The starting design was a nanobody that sat with all three CDR loops against its target, a putative beta-lactamase-inhibitor-like PepSY-like domain-containing protein from Chitinophagaceae.

Target sequence: MKYVFSFVLSFIVVSFSAKAQQLFSVPDIVKQTFDKQYPDAQDLKWTNGLDNHAVRFTLGERKLKANYAPKGDWISTEEQVKMETLPEVVQEGFKNSKYKDWAVKDVVAVTKPRENANEYFIIVQKSAINKKKLVFDVKGRLYEELISL

Starting nanobody: QVQLQESGGGTVQPGGSLKLSCSAAPERYIRIYNMGWFRQAPGQEREFVAGILLALGITYYADSVKGRFTISRDNAMNAVYLQMNSVKAEDTAVYYCAAATEYVSVKKRENVDYWGQGTQVTVSS

Predicted starting complex, target first:
Amino acid sequence: MKYVFSFVLSFIVVSFSAKAQQLFSVPDIVKQTFDKQYPDAQDLKWTNGLDNHAVRFTLGERKLKANYAPKGDWISTEEQVKMETLPEVVQEGFKNSKYKDWAVKDVVAVTKPRENANEYFIIVQKSAINKKKLVFDVKGRLYEELISL
Amino acid sequence: QVQLQESGGGTVQPGGSLKLSCSAAPERYIRIYNMGWFRQAPGQEREFVAGILLALGITYYADSVKGRFTISRDNAMNAVYLQMNSVKAEDTAVYYCAAATEYVSVKKRENVDYWGQGTQVTVSS
């Protein structure tokens, strides 16, 4: 009754509600890909969109987020990390940027299927309303600046 | 093609420690995503011991070795190590290095693409 109660309520309410929930459910192939990659993952929380599926999870004290295409292809895995763990060339890229004196709020390492496509996010803030997500490549080049909410 | 080269096997007393090493020499264009260790005692199936996802340093273990064995990596050299502490007679086996060239764990034997030749570990007094 406990675990099934929440799931059963979704199926019992309305037929259209069940079909809408299927549109946002995690495809089996995505779950299978995730399970092969992270068999010991815990605390799973799925976020489902029309063109991507993401799962936040833990491995011990590490907090991660994996992203998948609807057909099950692994897109990337994000991990919140500390600045000093980034490649030195990325740390140098940040220090040479116009954001070097902004407050660093978060650092994220992004692992992708090809190592040369790995990315590093540095979330910086100048003021309460001025927050940016800086995207660095593996060579330490800042190639994208996004407004962070 | 990937060549895996183990070292560090030998004889160790119960309760003692031993460190195994495995270096990988992949051909150009081959990337190794996961490495690990399996072991096989005489008359037994080859069983998983420990693995590591190289890019993230994420480790995973068989229940029988959790807390006693530690797998680690050397990012510079495509190498992994198995620190075996508090060894028991049941740890006696040939230890095989394993590698996967897909982004899948080596926890299951079918995910392993390349094997080392094996190194003997013998726990005896």
């Amino acid at each position: 009754m406990k675990y099934v109660f929440s799931f059963v309520l979704s199926f019992i309410v309305v037929s259209f509600s069940a079909k809408a929930q299927q549109l946002f459910s995690v495809p089996d192939i995505v779950k299978q890909t995730f399970d092969k990659q992270y068999p010991d993952a815990q605390d799973l929380k799925w976020t489902n969109g029309l063109d991507n599926h993401a799962v936040r999870f833990t491995l011990g004290e590490r907090k991660l987020k994996a992203n998948y295409a609807p057909k099950g292809d692994w897109i990337s895995t994000e991990e919140q990390v500390k600045m000093e763990t980034l490649p030195e060339v990325v740390q140098e890229g940040f220090k040479n940027s116009k954001y070097k004196d902004w407050a660093v709020k978060d650092v994220v390492a992004v692992t992708k299927p090809r190592e040369n496509a790995n990315e590093y996010f540095i979330i910086v803030q100048k003021s309460a309303i001025n927050k940016k997500k800086l995207v660095f490549d593996v060579k330490g080049r800042l190639y994208e600046e996004l407004i962070s909410l | 093609q990937v060549q895996l080269q183990e070292s560090g096997g030998g004889t160790v007393q119960p309760g003692g420690s031993l460190k195994l090493s495995c270096s990988a020499a992949p051909e150009r264009y081959i990337r190794i995503y996961n490495m690990g260790w399996f072991r096989q005692a005489p008359g037994q199936e080859r069983e998983f011991v420990a693995g590591i996802l190289l890019a993230l340093g994420i480790t995973y273990y068989a229940d029988s070795v959790k807390g006693r064995f530690t797998i680690s990596r050397d990012n510079a050299m495509n190498a992994v190590y198995l620190q075996m502490n508090s060894v028991k007679a049941e740890d006696t086996a040939v230890y095989y290095c394993a590698a996967a060239t897909e982004y899948v764990s080596v926890k299951k034997r079918e995910n392993v693409d390349y094997w080392g030749q094996g190194t003997q570990v013998t726990v005896s007094s």

All structures and binding effects described here were computed, and nothing was measured. Numbering runs sequentially along each chain, without an antibody scheme.

In CDR1, Arg31 formed a salt bridge with target Glu115, and Tyr33 hydrogen-bonded to the backbone of target Pro113. CDR2 lay against target Tyr38, Leu59, Arg62 and Thr77. CDR3 followed the target from Lys36 to Asp40, where a helix gives way to a loop.

The first variant put phenylalanine in place of Tyr103, which touched target Gln37 and Trp74 and hydrogen-bonded to Tyr38. The result was a predicted gain, and this became the reference, the design to build on and beat. Phe103 kept the packing and a backbone hydrogen bond to Gln37. The hydroxyl's bond to Tyr38 may not have repaid the cost of removing that group from water.

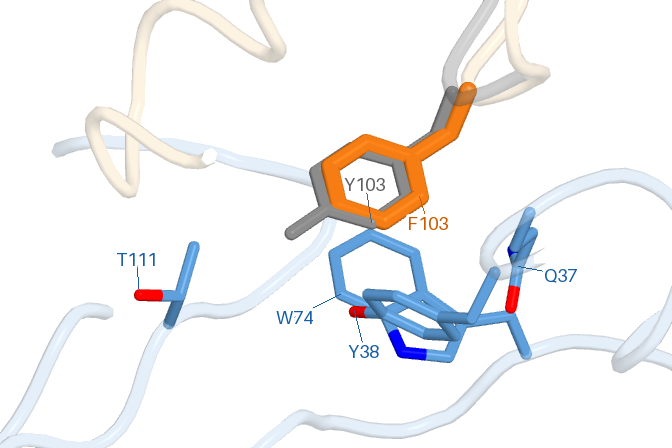
Phenylalanine (new, orange) in place of Tyr103 (old, gray), with target Gln37, Tyr38 and Trp74 in blue. Throughout, dashed lines are the polar contacts of just the one model drawn; the text counts only contacts that most of the models share.

Next came serine in place of Ile30, which had no lasting target contact, and aspartate in place of Leu53, which rested on target Tyr38. The modelled interaction got stronger, and both mutations were kept. Ser30 remained unengaged and Asp53 only grazed Tyr38, so their own contacts do not explain the gain. Elsewhere, binder Tyr60 picked up target Gln37 and Asp40, and Phe103 reached target Pro113, suggesting a small resettling.

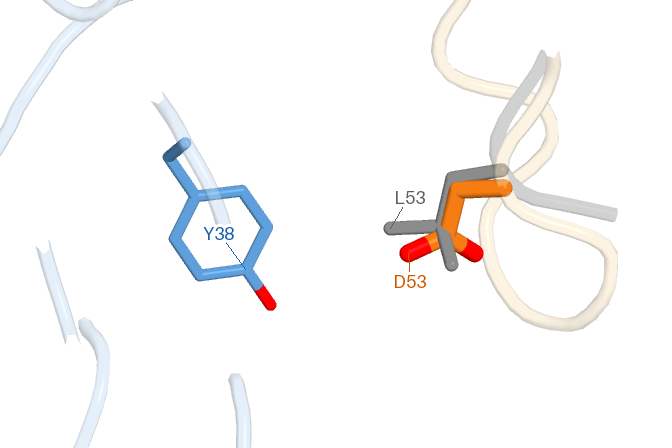
Aspartate in place of Leu53, beside target Tyr38.

Phenylalanine in place of Tyr60 was paired with arginine in place of Ser105. Both old residues touched target Pro39, with Tyr60 hydrogen-bonded to the Gln37 backbone and Ser105 bonded backbone to backbone with Lys36. The predicted loss was large, and the nanobody could not be placed reliably. Arginine may be too bulky where the two backbones meet.

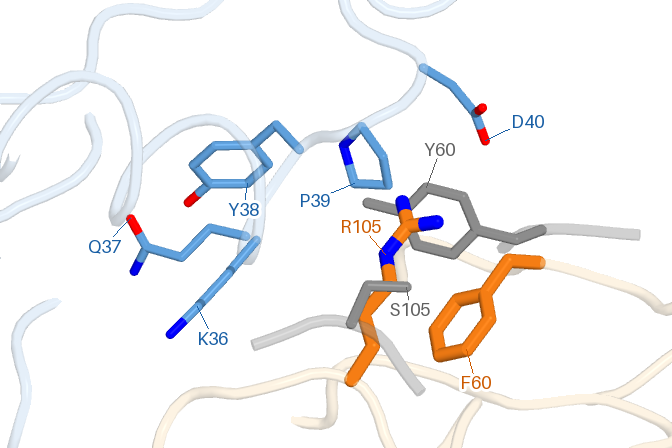
Arginine in place of Ser105 and phenylalanine in place of Tyr60, along target Lys36 to Asp40.

Another variant combined glutamine in place of Ala55, tryptophan in place of Leu56, asparagine in place of Tyr60 and leucine in place of Val104. On the target, Ala55 had brushed Thr111, Leu56 had met Tyr38, Thr77 and Thr111, Tyr60 had covered Pro39 and Asp40, and Val104 had touched Lys36. The set was predicted to be very damaging. No dependable arrangement emerged, so crowding by tryptophan is only a guess.

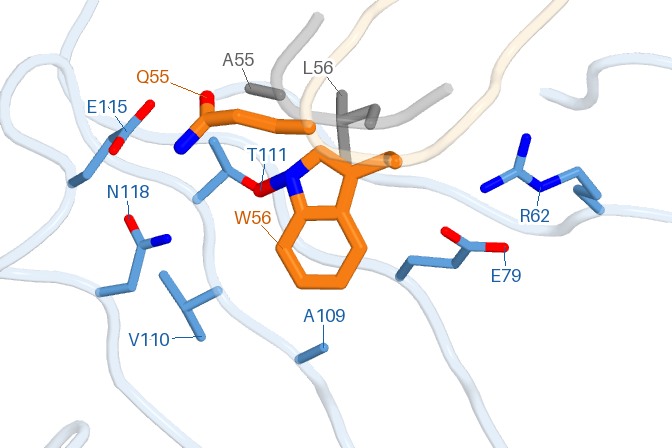
Tryptophan in place of Leu56 and glutamine in place of Ala55, near target Arg62, Glu79 and Thr111.

Leucine was then tried in place of both Phe103, which lay against target Gln37, Trp74 and Pro113, and Ser105, the partner of target Lys36 and Pro39. The modelled interaction got much weaker, and its geometry was uncertain. Losing the ring, enlarging the serine, or both could have been responsible.

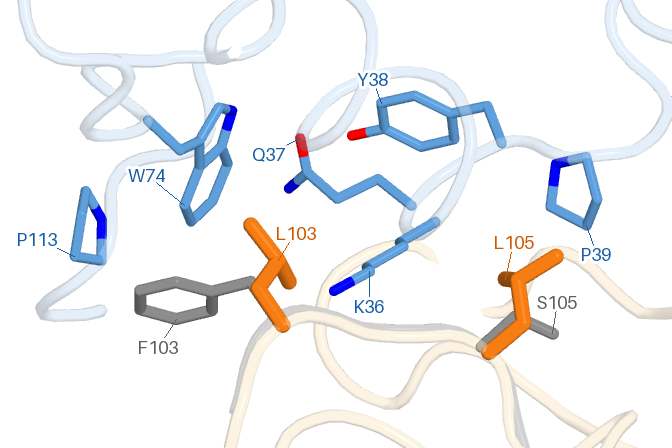
Leucines in place of Phe103 and Ser105, overlaid on the earlier pose with target Lys36, Pro39 and Trp74.

The next variant had tryptophan in place of Tyr33, asparagine in place of Asp53, isoleucine in place of Tyr60 and histidine in place of Lys107. The tyrosines had hydrogen-bonded to the target backbone at Pro113 and Gln37 respectively, Asp53 had grazed target Tyr38, and Lys107 had formed a salt bridge with target Asp40. Together the mutations were predicted to improve binding, and all four entered the reference.

Trp33 spread across target Trp74, Pro113 and Arg114, while binder Ser30 and Ile32 gained backbone hydrogen bonds to Arg114. Ile60 covered target Pro39 and Asp40, His107 touched Pro39, and Asn53 had no regular partner. Broader packing and a better anchored CDR1 plausibly outweighed the lost polar contacts, though no single mutation can take the credit.

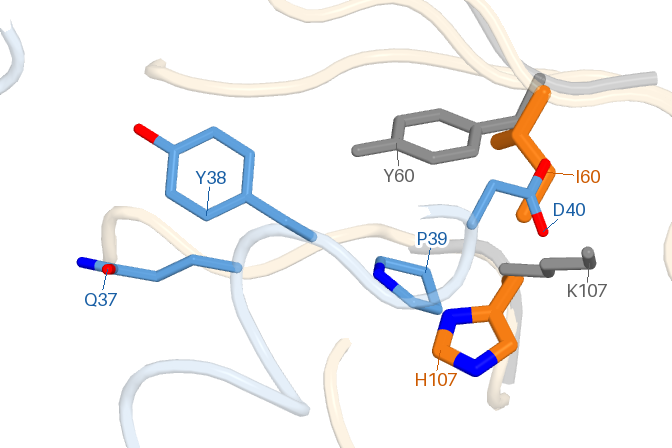
Isoleucine in place of Tyr60 and histidine in place of Lys107, near target Pro39 and Asp40.

Leucine in place of Ile60 came with arginine in place of Ser105, changing two residues that touched target Pro39. This was predicted to destabilize the complex severely, and it gave no trustworthy structure. Arg105 had now fared badly alongside two different mutations, which casts suspicion on it, although both were at position 60.

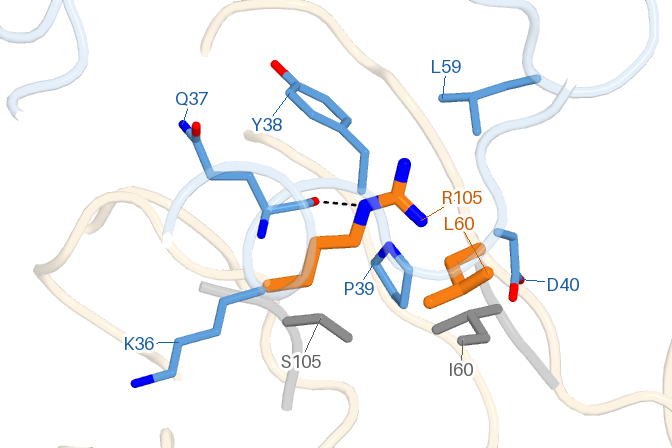
Arginine in place of Ser105 and leucine in place of Ile60, near target Lys36, Pro39 and Asp40.

A further variant carried arginine in place of Ile32, glutamine in place of Trp33, methionine in place of Ile58 and glutamate in place of Ile60. The first two had engaged target Arg114, Ile58 had lain on Tyr38 and Leu59, and Ile60 on Pro39 and Asp40. A large predicted loss followed, with no clear binding mode. Replacing so much hydrophobic surface with polar groups probably contributed.

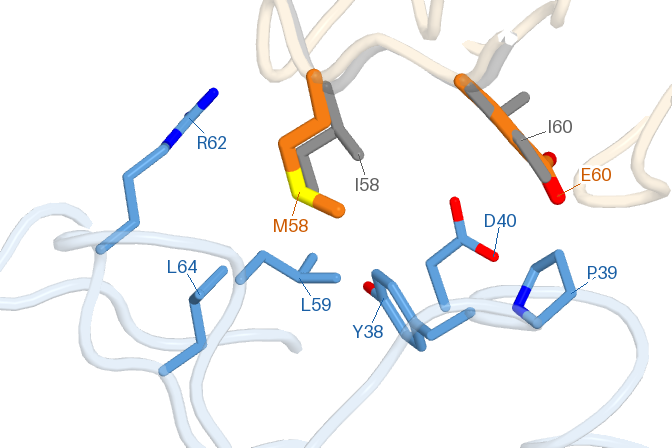
Methionine in place of Ile58 and glutamate in place of Ile60, overlaid on the earlier pose with target Tyr38, Asp40 and Leu59.

Tyrosine returned in place of Trp33, the partner of target Trp74, Pro113 and Arg114, along with glycine in place of Ala55, which skimmed target Thr111. The pair was predicted to impair binding. Tyr33 touched only Pro113, regaining its hydrogen bond there, and CDR1's backbone bonds to Arg114 disappeared. Gly55 made a backbone bond to target Asn118, and binder Leu56 traded target Tyr38 for Ala109 and Thr111, apparently without making up the difference.

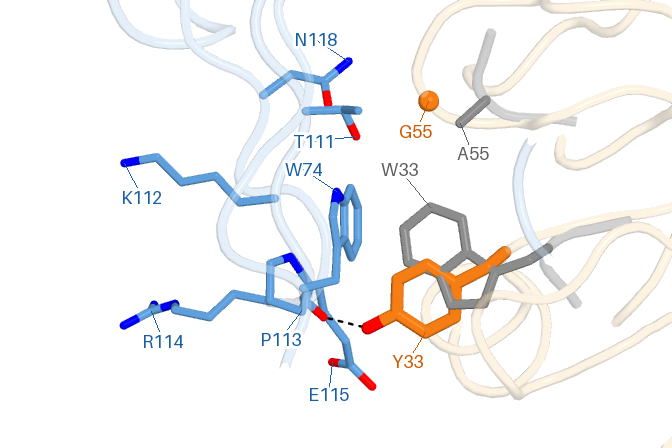
Tyrosine in place of Trp33 and glycine in place of Ala55, with target Trp74, Pro113, Arg114 and Asn118.

Then came isoleucine in place of Leu56, tyrosine in place of Gly57, glutamate in place of Ile60 and valine in place of Ser105. Leu56 and Gly57 had made backbone hydrogen bonds to target Arg62, and the other two had touched target Pro39. The modelled interaction became far weaker, leaving the nanobody's position unresolved. Added bulk at two small residues is one possible cause.

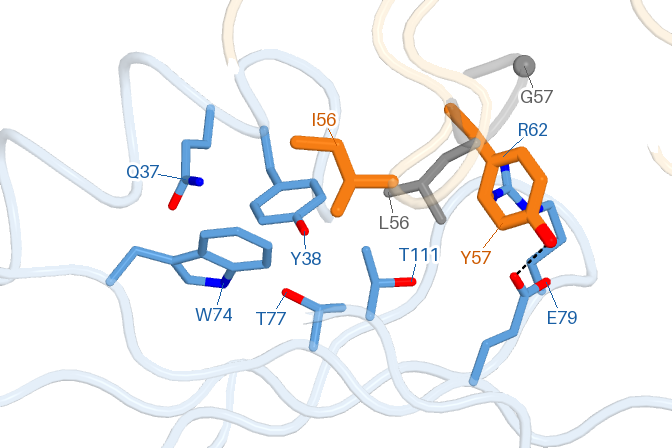
Isoleucine in place of Leu56 and tyrosine in place of Gly57, near target Tyr38 and Arg62.

Alanine in place of Arg109 changed a CDR3 residue with no persistent target contact. It was predicted to be tolerated, with essentially no change, and was not carried forward. Ala109 found no partner either, as expected for a position outside the interface.

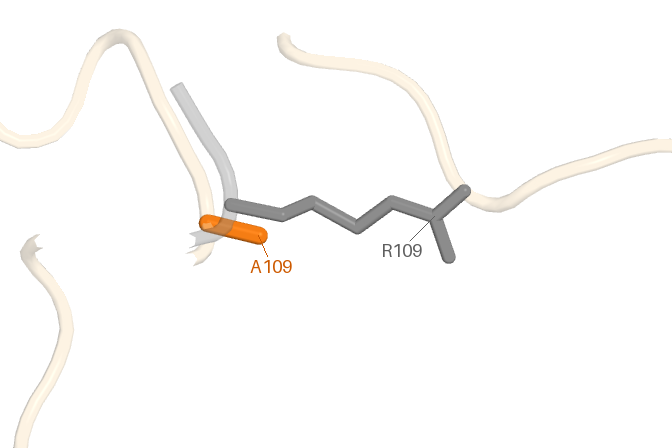
Alanine in place of Arg109, with no target residue near enough to draw.

The following variant put alanine in place of Arg31, valine in place of Ile32, isoleucine in place of Leu56 and phenylalanine in place of Ile60. On the target, Arg31 had brushed Arg114 and Ile32 had bonded to it, while Leu56 had met Tyr38 and Arg62, and Ile60 had covered Pro39 and Asp40. The combination was predicted to be highly damaging. CDR1 let go of target Arg114 and Trp74, Ile56 leaned on Thr111 instead of Tyr38, and Phe60 kept only Pro39. Shape seemed to matter even among hydrophobic residues.

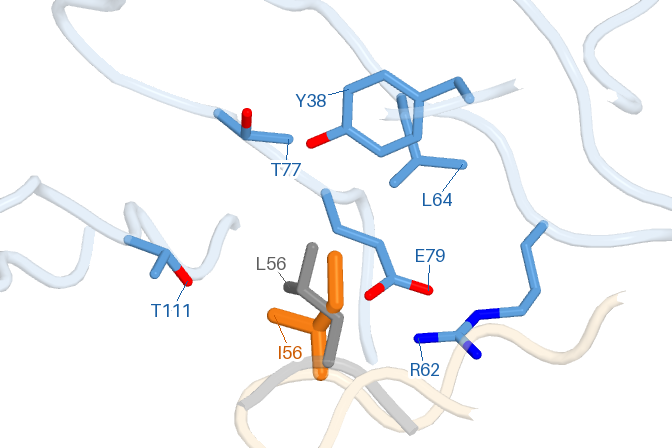
Isoleucine in place of Leu56, among target Tyr38, Arg62 and Thr111.

Leucine in place of Phe103 was also tested alone, removing a ring that touched target Gln37, Tyr38 and Trp74. The predicted loss was large. Leu103 kept the Gln37 and Trp74 contacts but missed Tyr38. This site appears to need a broad, flat ring to reach both target aromatics.

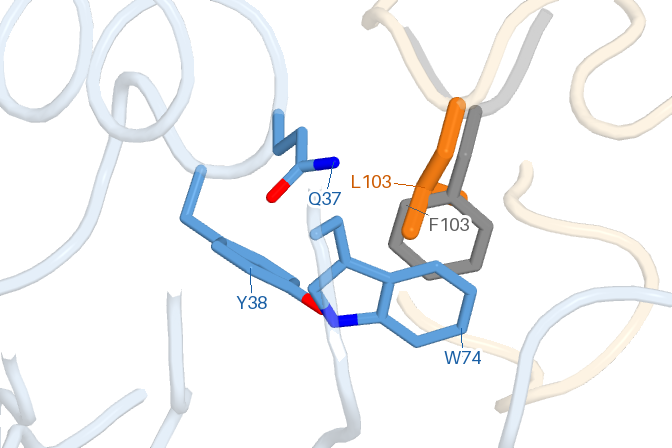
Leucine in place of Phe103, with target Gln37, Tyr38 and Trp74.

Serine in place of Arg31, aspartate in place of Gly57, valine in place of Ile58 and glutamate in place of Ile60 came together. The old residues' target neighbours included Arg114, Arg62, Tyr38 and Asp40, respectively. These mutations were predicted to impair binding sharply. Asp57 retained the backbone bond to Arg62, but Val58 lost Tyr38, CDR1 lost Arg114, and Glu60 sat near Asp40, where the negative charges probably repelled each other.

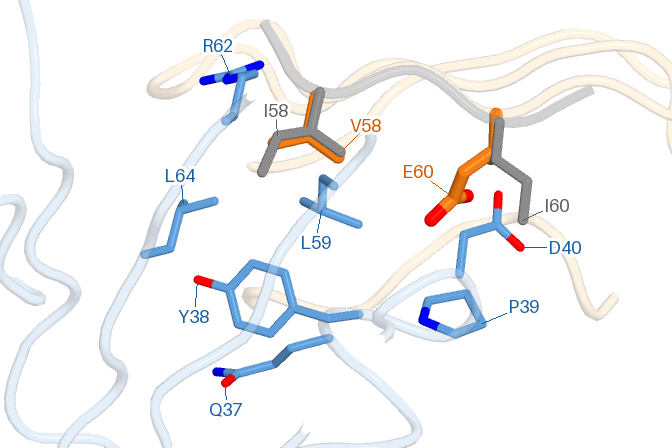
Valine in place of Ile58 and glutamate in place of Ile60, near target Tyr38, Asp40 and Leu59.

Valine in place of Ile58, which spanned target Tyr38 and Leu59, was next paired with phenylalanine in place of Val104, which touched target Lys36. The modelled interaction got much weaker. Phe104 still met Lys36, but Val58 again missed Tyr38 and CDR1 again released target Arg114. The shorter side chain may have altered the nanobody's seating, though Phe104 could share the blame.

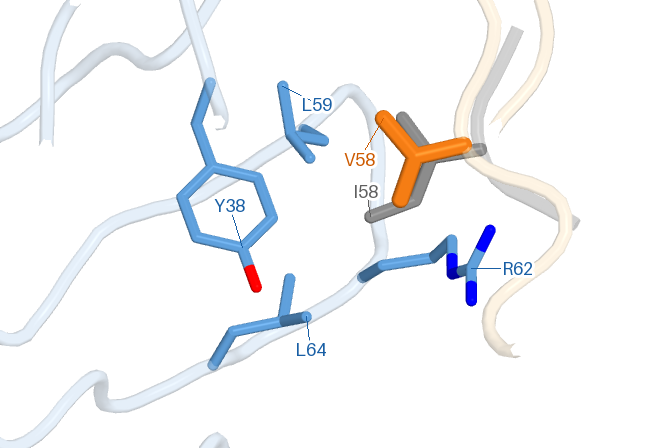
Valine in place of Ile58, beside target Tyr38 and Leu59.

Another set placed arginine in place of Leu56, valine in place of Gly57, leucine in place of Ile60 and arginine in place of His107. The first two had bonded to target Arg62, with Leu56 also touching Tyr38, and the others had rested on target Pro39. This was predicted to destabilize the complex greatly. Arg56 and Arg107 formed salt bridges with target Glu79 and Asp40, respectively. However, Arg56 left Tyr38 and sat near the positive Arg62, and CDR1 lost its backbone bonds to target Arg114, costs that probably exceeded the benefit.

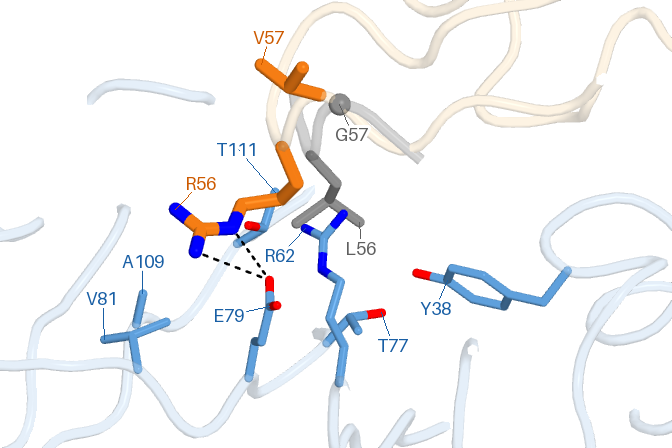
Arginine in place of Leu56 and valine in place of Gly57, near target Tyr38, Arg62 and Glu79.

Glycine in place of Ala55 and proline in place of Gly57 were combined with arginine in place of Phe103 and leucine in place of Ser105. The originals had sat by target Thr111, Arg62, Trp74 and Lys36, respectively. The outcome was a steep predicted loss with no credible placement. Proline could have distorted CDR2, and arginine seems a poor substitute for the ring.

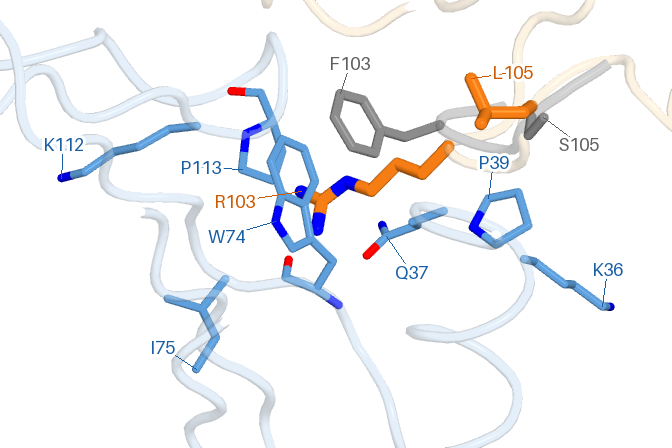
Arginine in place of Phe103 and leucine in place of Ser105, overlaid on the earlier pose with target Lys36, Gln37 and Trp74.

Lysine in place of Leu56 changed a residue that lay on target Tyr38 and made a backbone bond to Arg62. On its own, it was predicted to be severely damaging. The structure was too uncertain to interpret, but swapping hydrophobic packing for a positive charge beside Arg62 is a likely cause, consistent with the Arg56 variant.

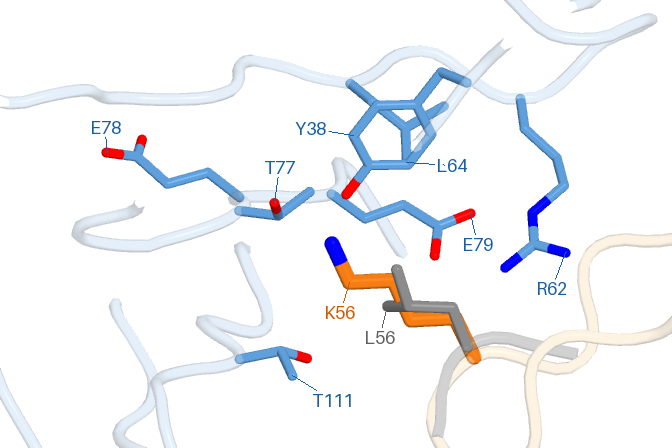
Lysine in place of Leu56, overlaid on the earlier pose with target Tyr38, Arg62 and Glu79.

The best design overall carried Ser30, Trp33, Asn53, Ile60, Phe103 and His107, and showed a large predicted gain over the start, with a confidently modelled interface.

Final nanobody: QVQLQESGGGTVQPGGSLKLSCSAAPERYSRIWNMGWFRQAPGQEREFVAGINLALGITIYADSVKGRFTISRDNAMNAVYLQMNSVKAEDTAVYYCAAATEFVSVHKRENVDYWGQGTQVTVSS

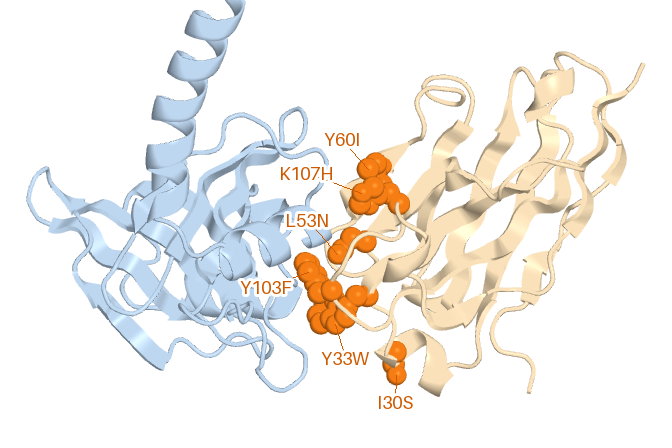
The final complex, with the target pale blue, the binder pale orange and side chains that differ from the start as orange spheres.

For this target, the predictions favor an aromatic ring at binder position 103, preferably phenylalanine, against target Gln37, Tyr38 and Trp74, and leucine at 56 against Tyr38. Single mutations support both choices.

The other preferences rest on combined mutations and are less certain. Tryptophan at 33 covers target Trp74, Pro113 and Arg114, with positions 30 and 32 making backbone bonds to Arg114. Glycine at 57 sits by target Arg62, and isoleucine at 58 spans Tyr38 and Leu59. Binder Ile60 and His107 cover target Pro39, while Val104 and a small Ser105 lie along target Lys36.

The predictions argue against positive charge at 56, a shorter side chain at 58, negative charge at 60, loss of the ring at 103 and extra bulk at 105. Overall, they favor close packing and intact backbone hydrogen bonds over additional salt bridges.